# Substitutions in a nanobody against a Microbacterium carboxylesterase

The target was a carboxylesterase family protein from Microbacterium.

Target sequence: MEARRQQAAGSSPLGGAPGFQFAVDAGSLPRSPHEVLAGADVPLLIGSNTDEYRLWFPPAALARISEMKLLLGRLALRIPRRAVAAYRSAFPGATTGEIFGQLATDIMLRGPLTTLARARTAPTYVYEFAWRSPVRDLRAAHALELGFVFDRLGDPEAKRLAGAEAPQGLADEMHSAWVSFIKTGDPGWPVFGAERTTRLFDTDSATVPQRRTDALDLLP

Starting nanobody, numbered sequentially along the chain: QVQLQESGGGLVQPGGSLRLSCTASESISSLLWIGWYRQISGKERELVARIIIMFFFLDYSDSVKGRFTITRDNTKNTVYLQMNSLKRGDTAVYYCNAHSVRGGREQDIWGQGTQVTVSS

Backbone model:
Amino acid sequence: MEARRQQAAGSSPLGGAPGFQFAVDAGSLPRSPHEVLAGADVPLLIGSNTDEYRLWFPPAALARISEMKLLLGRLALRIPRRAVAAYRSAFPGATTGEIFGQLATDIMLRGPLTTLARARTAPTYVYEFAWRSPVRDLRAAHALELGFVFDRLGDPEAKRLAGAEAPQGLADEMHSAWVSFIKTGDPGWPVFGAERTTRLFDTDSATVPQRRTDALDLLP
Amino acid sequence: QVQLQESGGGLVQPGGSLRLSCTASESISSLLWIGWYRQISGKERELVARIIIMFFFLDYSDSVKGRFTITRDNTKNTVYLQMNSLKRGDTAVYYCNAHSVRGGREQDIWGQGTQVTVSS
């Protein structure tokens, strides 16, 4: 798969991995990849991790995010106050930095992928990787899913993110789903569709309506 | 697609100053972040300073906070790292790094690196 090779080749130890989306059709295009993928009639497997921001912003960086910084960022991005309130309701007990992180996750990754998935008429399968790594309080951080998808939990990079006790059963499940998608165009759960059906990958995986859409849908 | 051009490294005495520059081939306003990492010999690359563009946030490592200042000039698509009160432990190869998430496609871009040596 050309798309898989391109995404894997772009990976970086510093967290720049392009692993949240996979498509059977790949390549550099003259327009935004989202615009081209929206019109393509090939199957698409795409998703995000619950806590993508944790790879980008370690706890010390999150702790430095004040209410004033959040306010200024909200105004600059034209995010309404009620959106921030919805994120706080969705993540009870979250710190200001963690709310910033969840906003960043959705603005940069989950929002755009959701817009793409809603725009497509071809089969589109959406996942959320939710398994929480205990390593350095990463939770379901960006790039964490790669060791599971490629069934390479033993690799040094995967161990740095997921630790020694990462659940092999989840890796078996995810790897099989990606292999099935590559071979048949079907990863083993229903298309996103009008119900926004999402595969939630965790120790006890489930197929559910997309989570936290009342917060997500308030973003500009 | 985004290319980074670095300059400003060199040799300096302890306590001295240097200014690094990094010019992007595209507008820096569309990036998630841009800034510098460094690699001290025998160690992994570590963050020095970056600008989180979308959220107007400056992110400094604790080891440089108060001594280094990152700034930007949007008209030149350039970021600067002003390094003051340099210590021998700041000796490293400094890399400009930019991170982009455009249309859901994520790119992590690195410059070629510039050597900074703090020695008498």

All structures and effects on binding described here were predicted by computer, and none was measured.

## 1. R50F+D59N

R50F+D59N, both in CDR2, was predicted to destabilize the complex severely. In the starting design, binder D59 formed a salt bridge with target R64, while binder R50 only grazed target W56 and F57. The mutant could not be placed reliably on the target. Losing the charge that paired with R64 was a plausible cause, although the two substitutions were not separated.

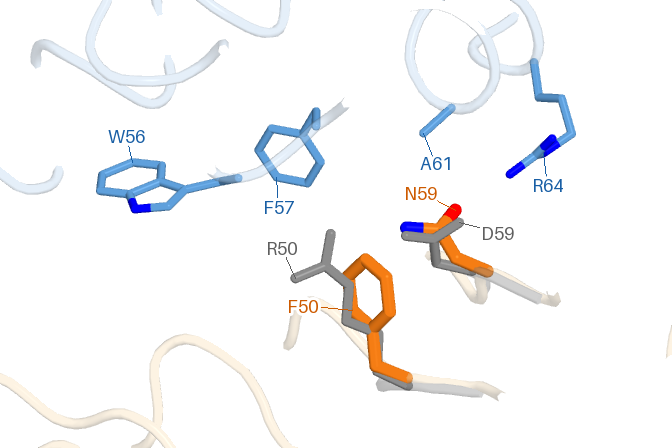
R50F+D59N laid onto the starting pose, with old side chains in gray, new ones in orange, and target W56, F57, A61 and R64 in blue. Here and below, any dashes link polar atoms that lie close in one sampled model; some don't hold up in repeat predictions, and the text doesn't count them.

## 2. F55L+G104N

Predicted affinity fell steeply with F55L+G104N. Binder F55, in CDR2, had rested against a hydrophobic group of helical target residues, L77, F100, A104 and I107, whereas G104 in CDR3 merely brushed target Q21. No dependable binding mode emerged for the mutant. Leucine may have been too small to replace the ring, but the asparagine could also have constrained CDR3.

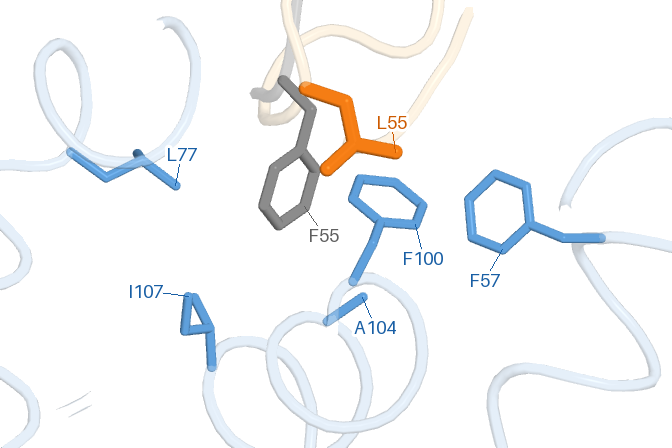
F55L laid onto the starting pose, among target F57, L77, F100, A104 and I107.

## 3. H99Q

The CDR3 substitution H99Q lowered predicted affinity sharply. The histidine had made only glancing contact with target G16 and W56, yet the glutamine mutant had no well-defined position on the target. Such light contacts did not explain so large a loss. The starting design remained the incumbent.

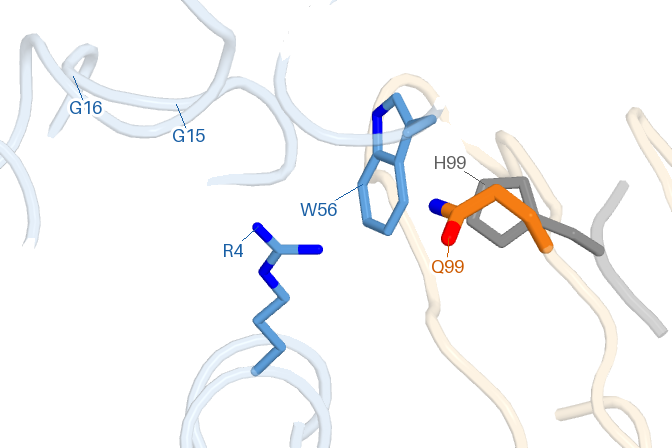
H99Q with target R4, G15, G16 and W56.

## 4. V101F+G103Y

V101F+G103Y was predicted to stabilize the complex, and this mutant became the incumbent. Binder V101 had touched target M108; in a shifted pose, the larger phenylalanine reached both M108 and L109. Binder G103 had lacked a steady partner, whereas the tyrosine lay against target P33. Both CDR3 rings thus covered additional nonpolar surface, a likely source of the gain, though neither could be credited alone.

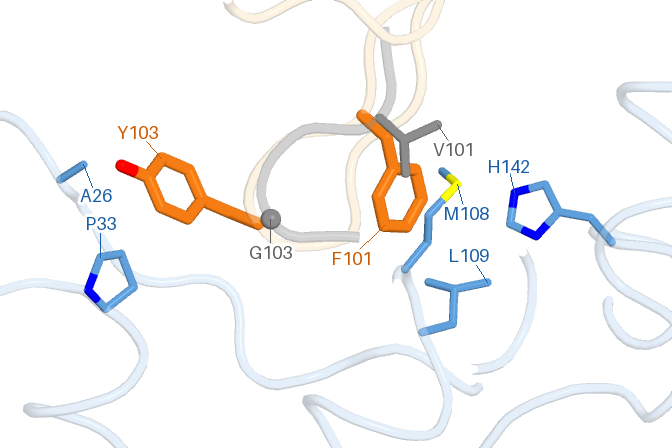
V101F+G103Y, with the old binder laid onto the new pose, near target A26, P33, M108, L109 and H142.

## 5. F57S+R105S

With F57S+R105S, predicted affinity dropped far below that of the new incumbent. Binder F57 in CDR2 had leaned on target K69 and F100, while R105 in CDR3 had no consistent contact. The mutant's placement was uncertain. Serine would offer little to the lysine's aliphatic stem or the target's aromatic ring, which might explain the loss, but removing the arginine may also have mattered.

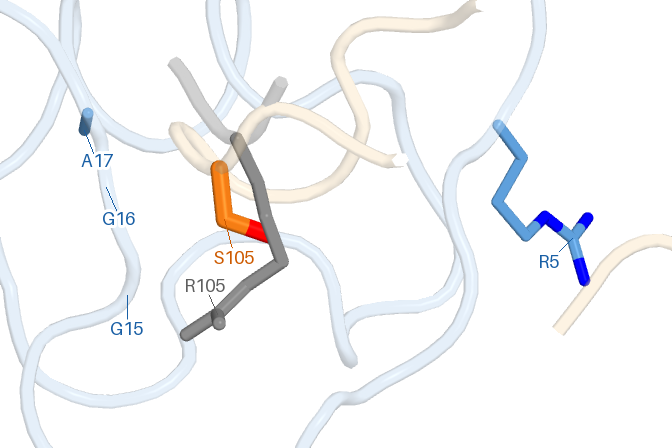
R105S with target R5, G15, G16 and A17.

## 6. E106Y

E106Y left predicted affinity about level and was not kept. The CDR3 glutamate had hydrogen-bonded to target W56 and H142 and lain against W56. Tyrosine instead hydrogen-bonded to the backbone of target L55 and contacted L55, W56 and H142. The pose shifted, and binder F56 lost its contact with target A76, so the new interactions seemed roughly to pay for the old.

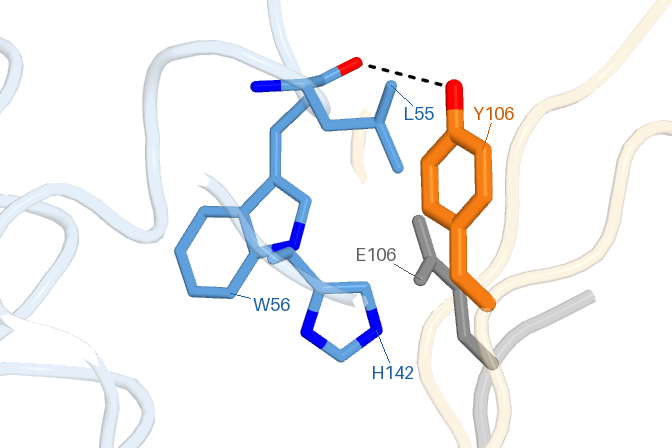
E106Y beside target L55, W56 and H142.

## 7. F55L+F56L

The adjacent substitutions F55L+F56L were predicted to destabilize the complex. Binder F55 had engaged target L77, F100, A104 and I107, and binder F56 had covered target A76. With two leucines, no convincing arrangement was found. Both mutants containing F55L had now lost ground, suggesting that hydrophobicity alone was insufficient at this position, although each carried a second substitution.

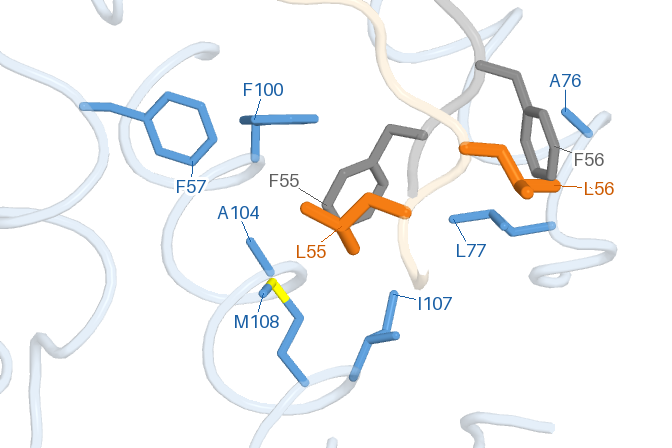
F55L+F56L with target F57, A76, L77, F100, A104, I107 and M108.

## 8. R105E+E106N

R105E+E106N brought a large fall in predicted affinity. The pair moved a negative charge one step along CDR3 and removed a positive one, and the resulting complex was poorly defined. Binder R105 had no regular partner, but E106 had hydrogen-bonded to target W56 and H142. The shorter asparagine may have failed to reach them, though the charge reversal could equally have been responsible.

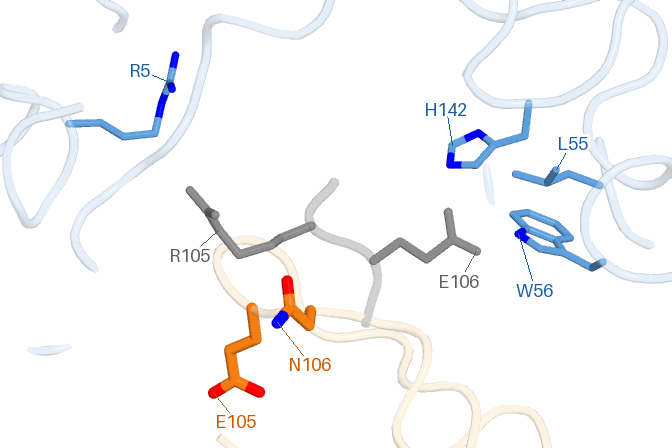
R105E+E106N laid onto the incumbent's pose, with target R5, L55, W56 and H142.

## 9. R105D

On its own, R105D was predicted to destabilize the complex strongly. The arginine had no persistent target contact to lose, and the mutant could not be positioned with confidence, so the contacts offered no explanation. Together with the preceding mutant, the result suggested that an acidic side chain was poorly tolerated at this point in CDR3.

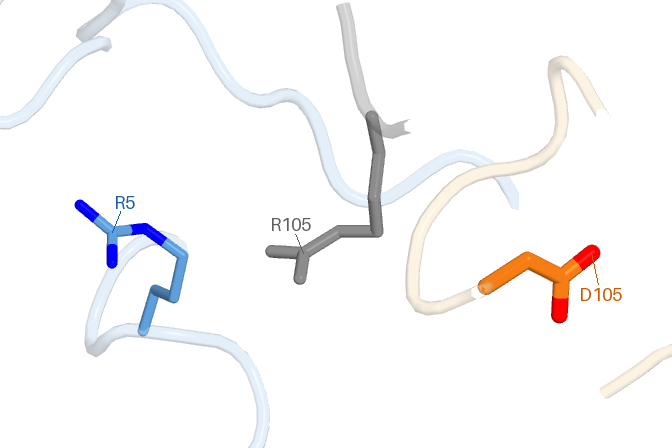
R105D laid onto the incumbent's pose, with target R5.

## 10. F56Y+Y103I

Predicted affinity fell with F56Y+Y103I. Binder Y56 still met target A76, but I103 contacted target P13 where the tyrosine had contacted P33. The pose also shifted, bringing binder R50 close to target R64. Repulsion between those arginines, loss of the ring against proline, and the added hydroxyl at binder position 56 were all possible costs.

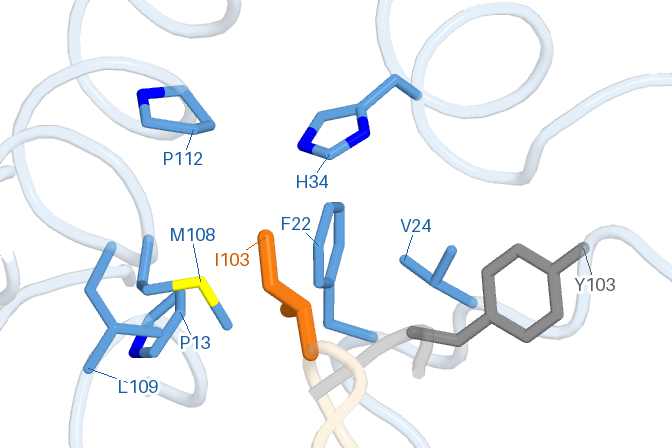
Y103I with target P13, F22, V24, H34, M108, L109 and P112.

## 11. F56I

F56I made no appreciable difference to predicted affinity, and the incumbent stood. Isoleucine preserved the phenylalanine's contact with target A76 while the pose adjusted. Alanine presents only a methyl group, so a branched aliphatic side chain could apparently cover it about as well as an aromatic ring.

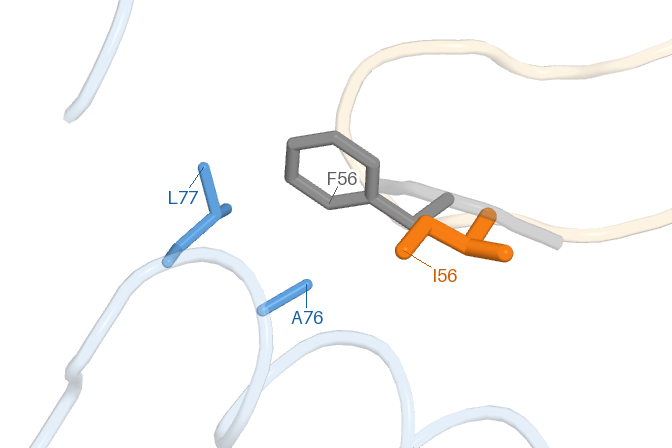
F56I next to target A76 and L77.

## 12. R50Y+R105A

For R50Y+R105A, the predicted stability of the complex was essentially unchanged, and neither substitution was retained. Binder R50 had lain against target F57, whereas Y50 met target A61, and binder A105 just grazed target E157. The two arginines were therefore replaceable together. However, this mutant adopted a different pose, so it said little about what either contributed in the incumbent's arrangement.

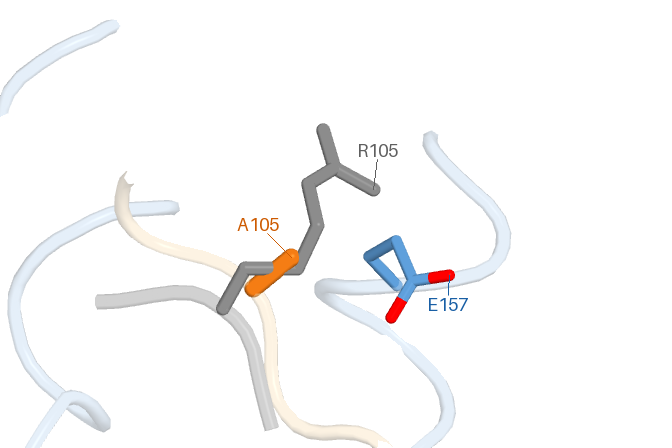
R105A near target E157, with the old binder laid onto the new pose.

## 13. D59N+Y103R

D59N+Y103R was predicted to destabilize the complex greatly. It neutralized the binder's partner in the salt bridge to target R64 and replaced the ring on target P33 with a flexible, charged side chain. No trustworthy pose resulted. This second large loss involving D59N was consistent with an important salt bridge, but again the effect was not isolated.

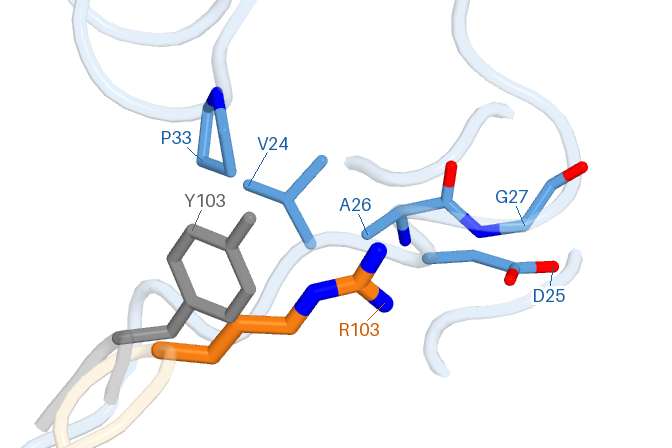
Y103R laid onto the incumbent's pose, with target V24, D25, A26, G27 and P33.

## 14. F56Y

F56Y alone sent predicted affinity down sharply. It added just a hydroxyl to the ring that contacted target A76, yet the binding mode became uncertain. Since isoleucine had been tolerated, a polar group may have been unwelcome against this nonpolar stretch of helix. The contacts did not reveal why the loss had been smaller when Y103I accompanied it.

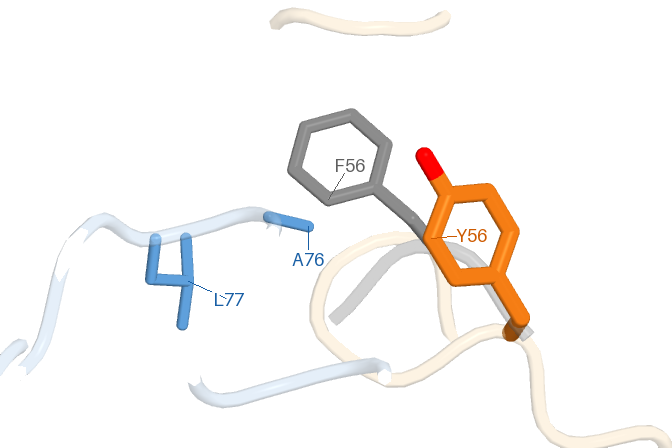
F56Y beside target A76 and L77.

## 15. W33V+F56W

The pair W33V+F56W produced a steep decline in predicted affinity. Binder W33 in CDR1 had nestled against target W56 and F57, and binder F56 against target A76; the mutant gave no reliable structure for comparison. Valine probably could not span both aromatic partners, and tryptophan may have been too bulky beside the alanine. Either or both could have caused the loss.

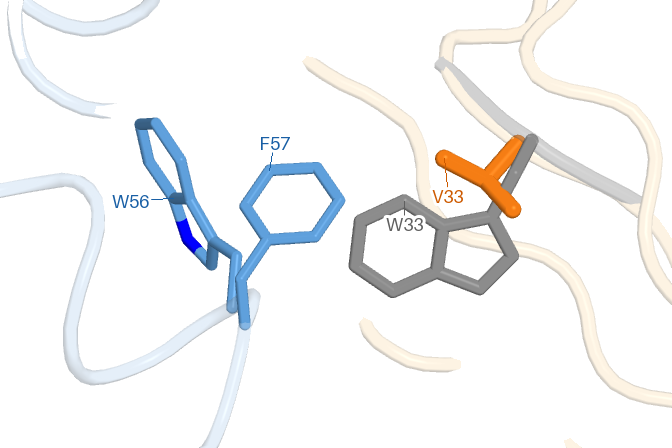
W33V laid onto the incumbent's pose, with target W56 and F57.

## 16. I52V

Predicted affinity held roughly steady with I52V, which was not carried forward. The CDR2 isoleucine had only skimmed target F57, and valine did the same in a shifted pose. Trimming one carbon from so lightly engaged a side chain evidently cost little and gained little.

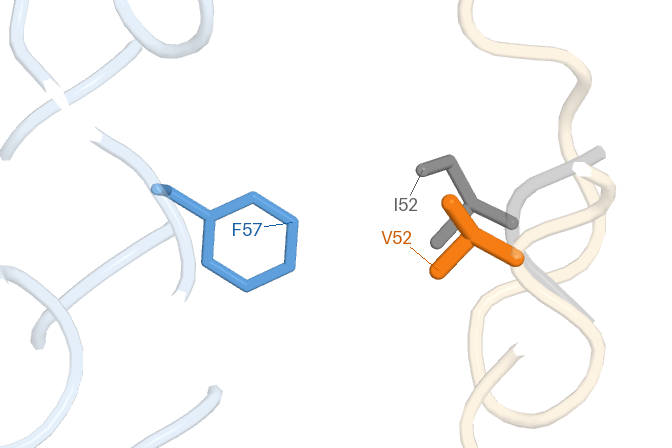
I52V near target F57.

## 17. G104L

G104L raised predicted affinity and joined V101F+G103Y in the incumbent. Glycine had made no lasting contact, whereas leucine reached from CDR3 to target A26, L29, P33, P112 and L113. The pose shifted, and binder M54 lost its contact with target I107. Burying the leucine against this nonpolar patch presumably outweighed that loss, and here the gain could be assigned to a single substitution.

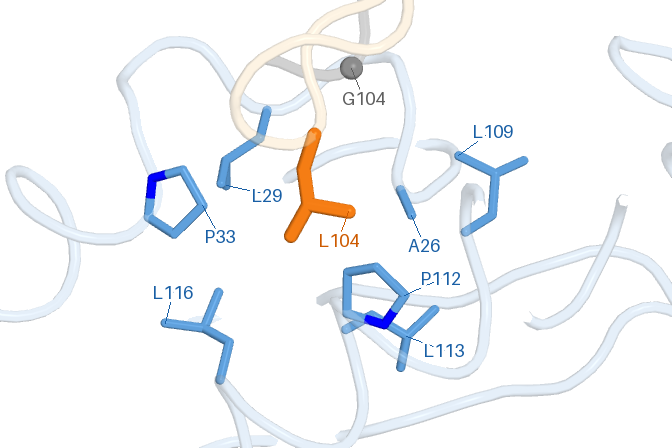
G104L among target A26, L29, P33, L109, P112, L113 and L116.

## 18. L32N+Q107R

L32N+Q107R was predicted to stabilize the complex substantially, and both substitutions were kept. In CDR1, N32 contacted target M108 as the leucine had, while neither glutamine nor arginine at CDR3 position 107 had a steady partner. The contacts changed elsewhere as the pose shifted. Binder W33 gained packing against target F57 and M108, and binder M54 took over the contact with target A104 from binder F55. Better seating of CDR1 and CDR2 was one possible explanation, but the substituted residues' own contacts did not account for the gain or show which mattered.

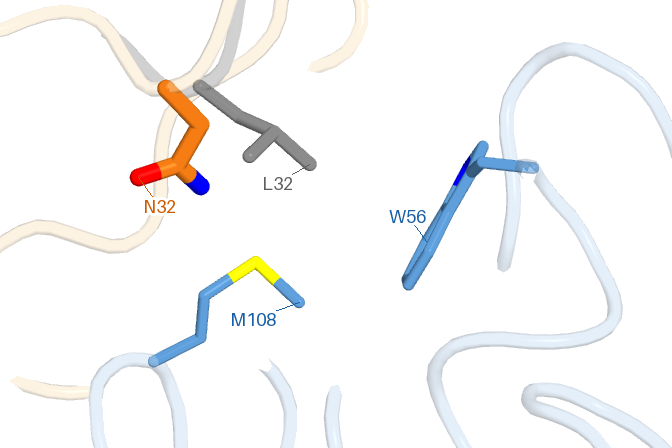
L32N with target W56 and M108.

## The final design and what the target wanted

The best design overall was mutant 18, which carried L32N+V101F+G103Y+L104 in place of glycine, together with Q107R. Its predicted affinity was far above that of the starting nanobody, and its interface was modelled with confidence.

Final sequence: QVQLQESGGGLVQPGGSLRLSCTASESISSLNWIGWYRQISGKERELVARIIIMFFFLDYSDSVKGRFTITRDNTKNTVYLQMNSLKRGDTAVYYCNAHSFRYLRERDIWGQGTQVTVSS

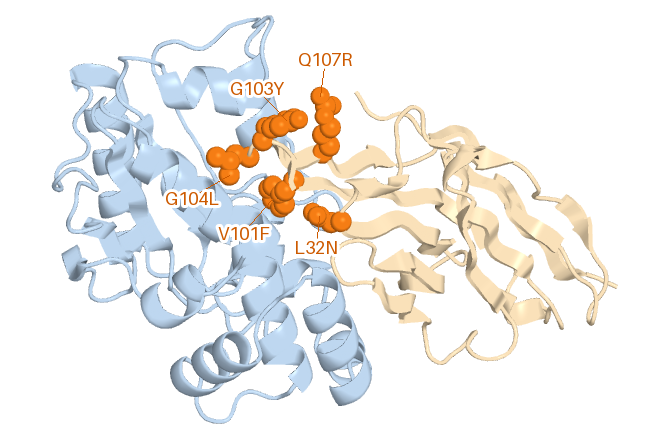
The whole final complex, with the target in pale blue, the binder in pale orange, and side chains that differ from the start as orange spheres.

The predictions favored a hydrophobic CDR2 against the target's helices. In the final complex, binder M54 met target A104, I107 and M108; binder F55 met L70, G73, L77, F100 and L103; and binder F57 met I65, K69 and F100. Keeping both phenylalanines looked prudent, although they were replaced only in double mutants. Binder position 56, over target A76 and L77, accepted phenylalanine or isoleucine.

In CDR3, the predictions favored large side chains that extended the nonpolar interface. Binder F101 lay against target W56, M108, L109 and H142, binder Y103 against S32, P33 and H34, and binder L104 against P112, L113 and L116. Binder W33 and H99 supplied rings against target W56, and N32 and R107 were favored as a pair, for uncertain reasons.

The favored polar contacts were the salt bridge from binder D59 to target R64 and a long hydrogen-bonding side chain at binder position 106, near target H142, where glutamate and tyrosine fared alike. The predictions argued most directly against H99Q, F56Y and R105D in the binder, each very costly alone. With less certainty, they also discouraged shrinking binder W33, F55 or F57, neutralizing D59, shortening E106, or giving up the ring at Y103.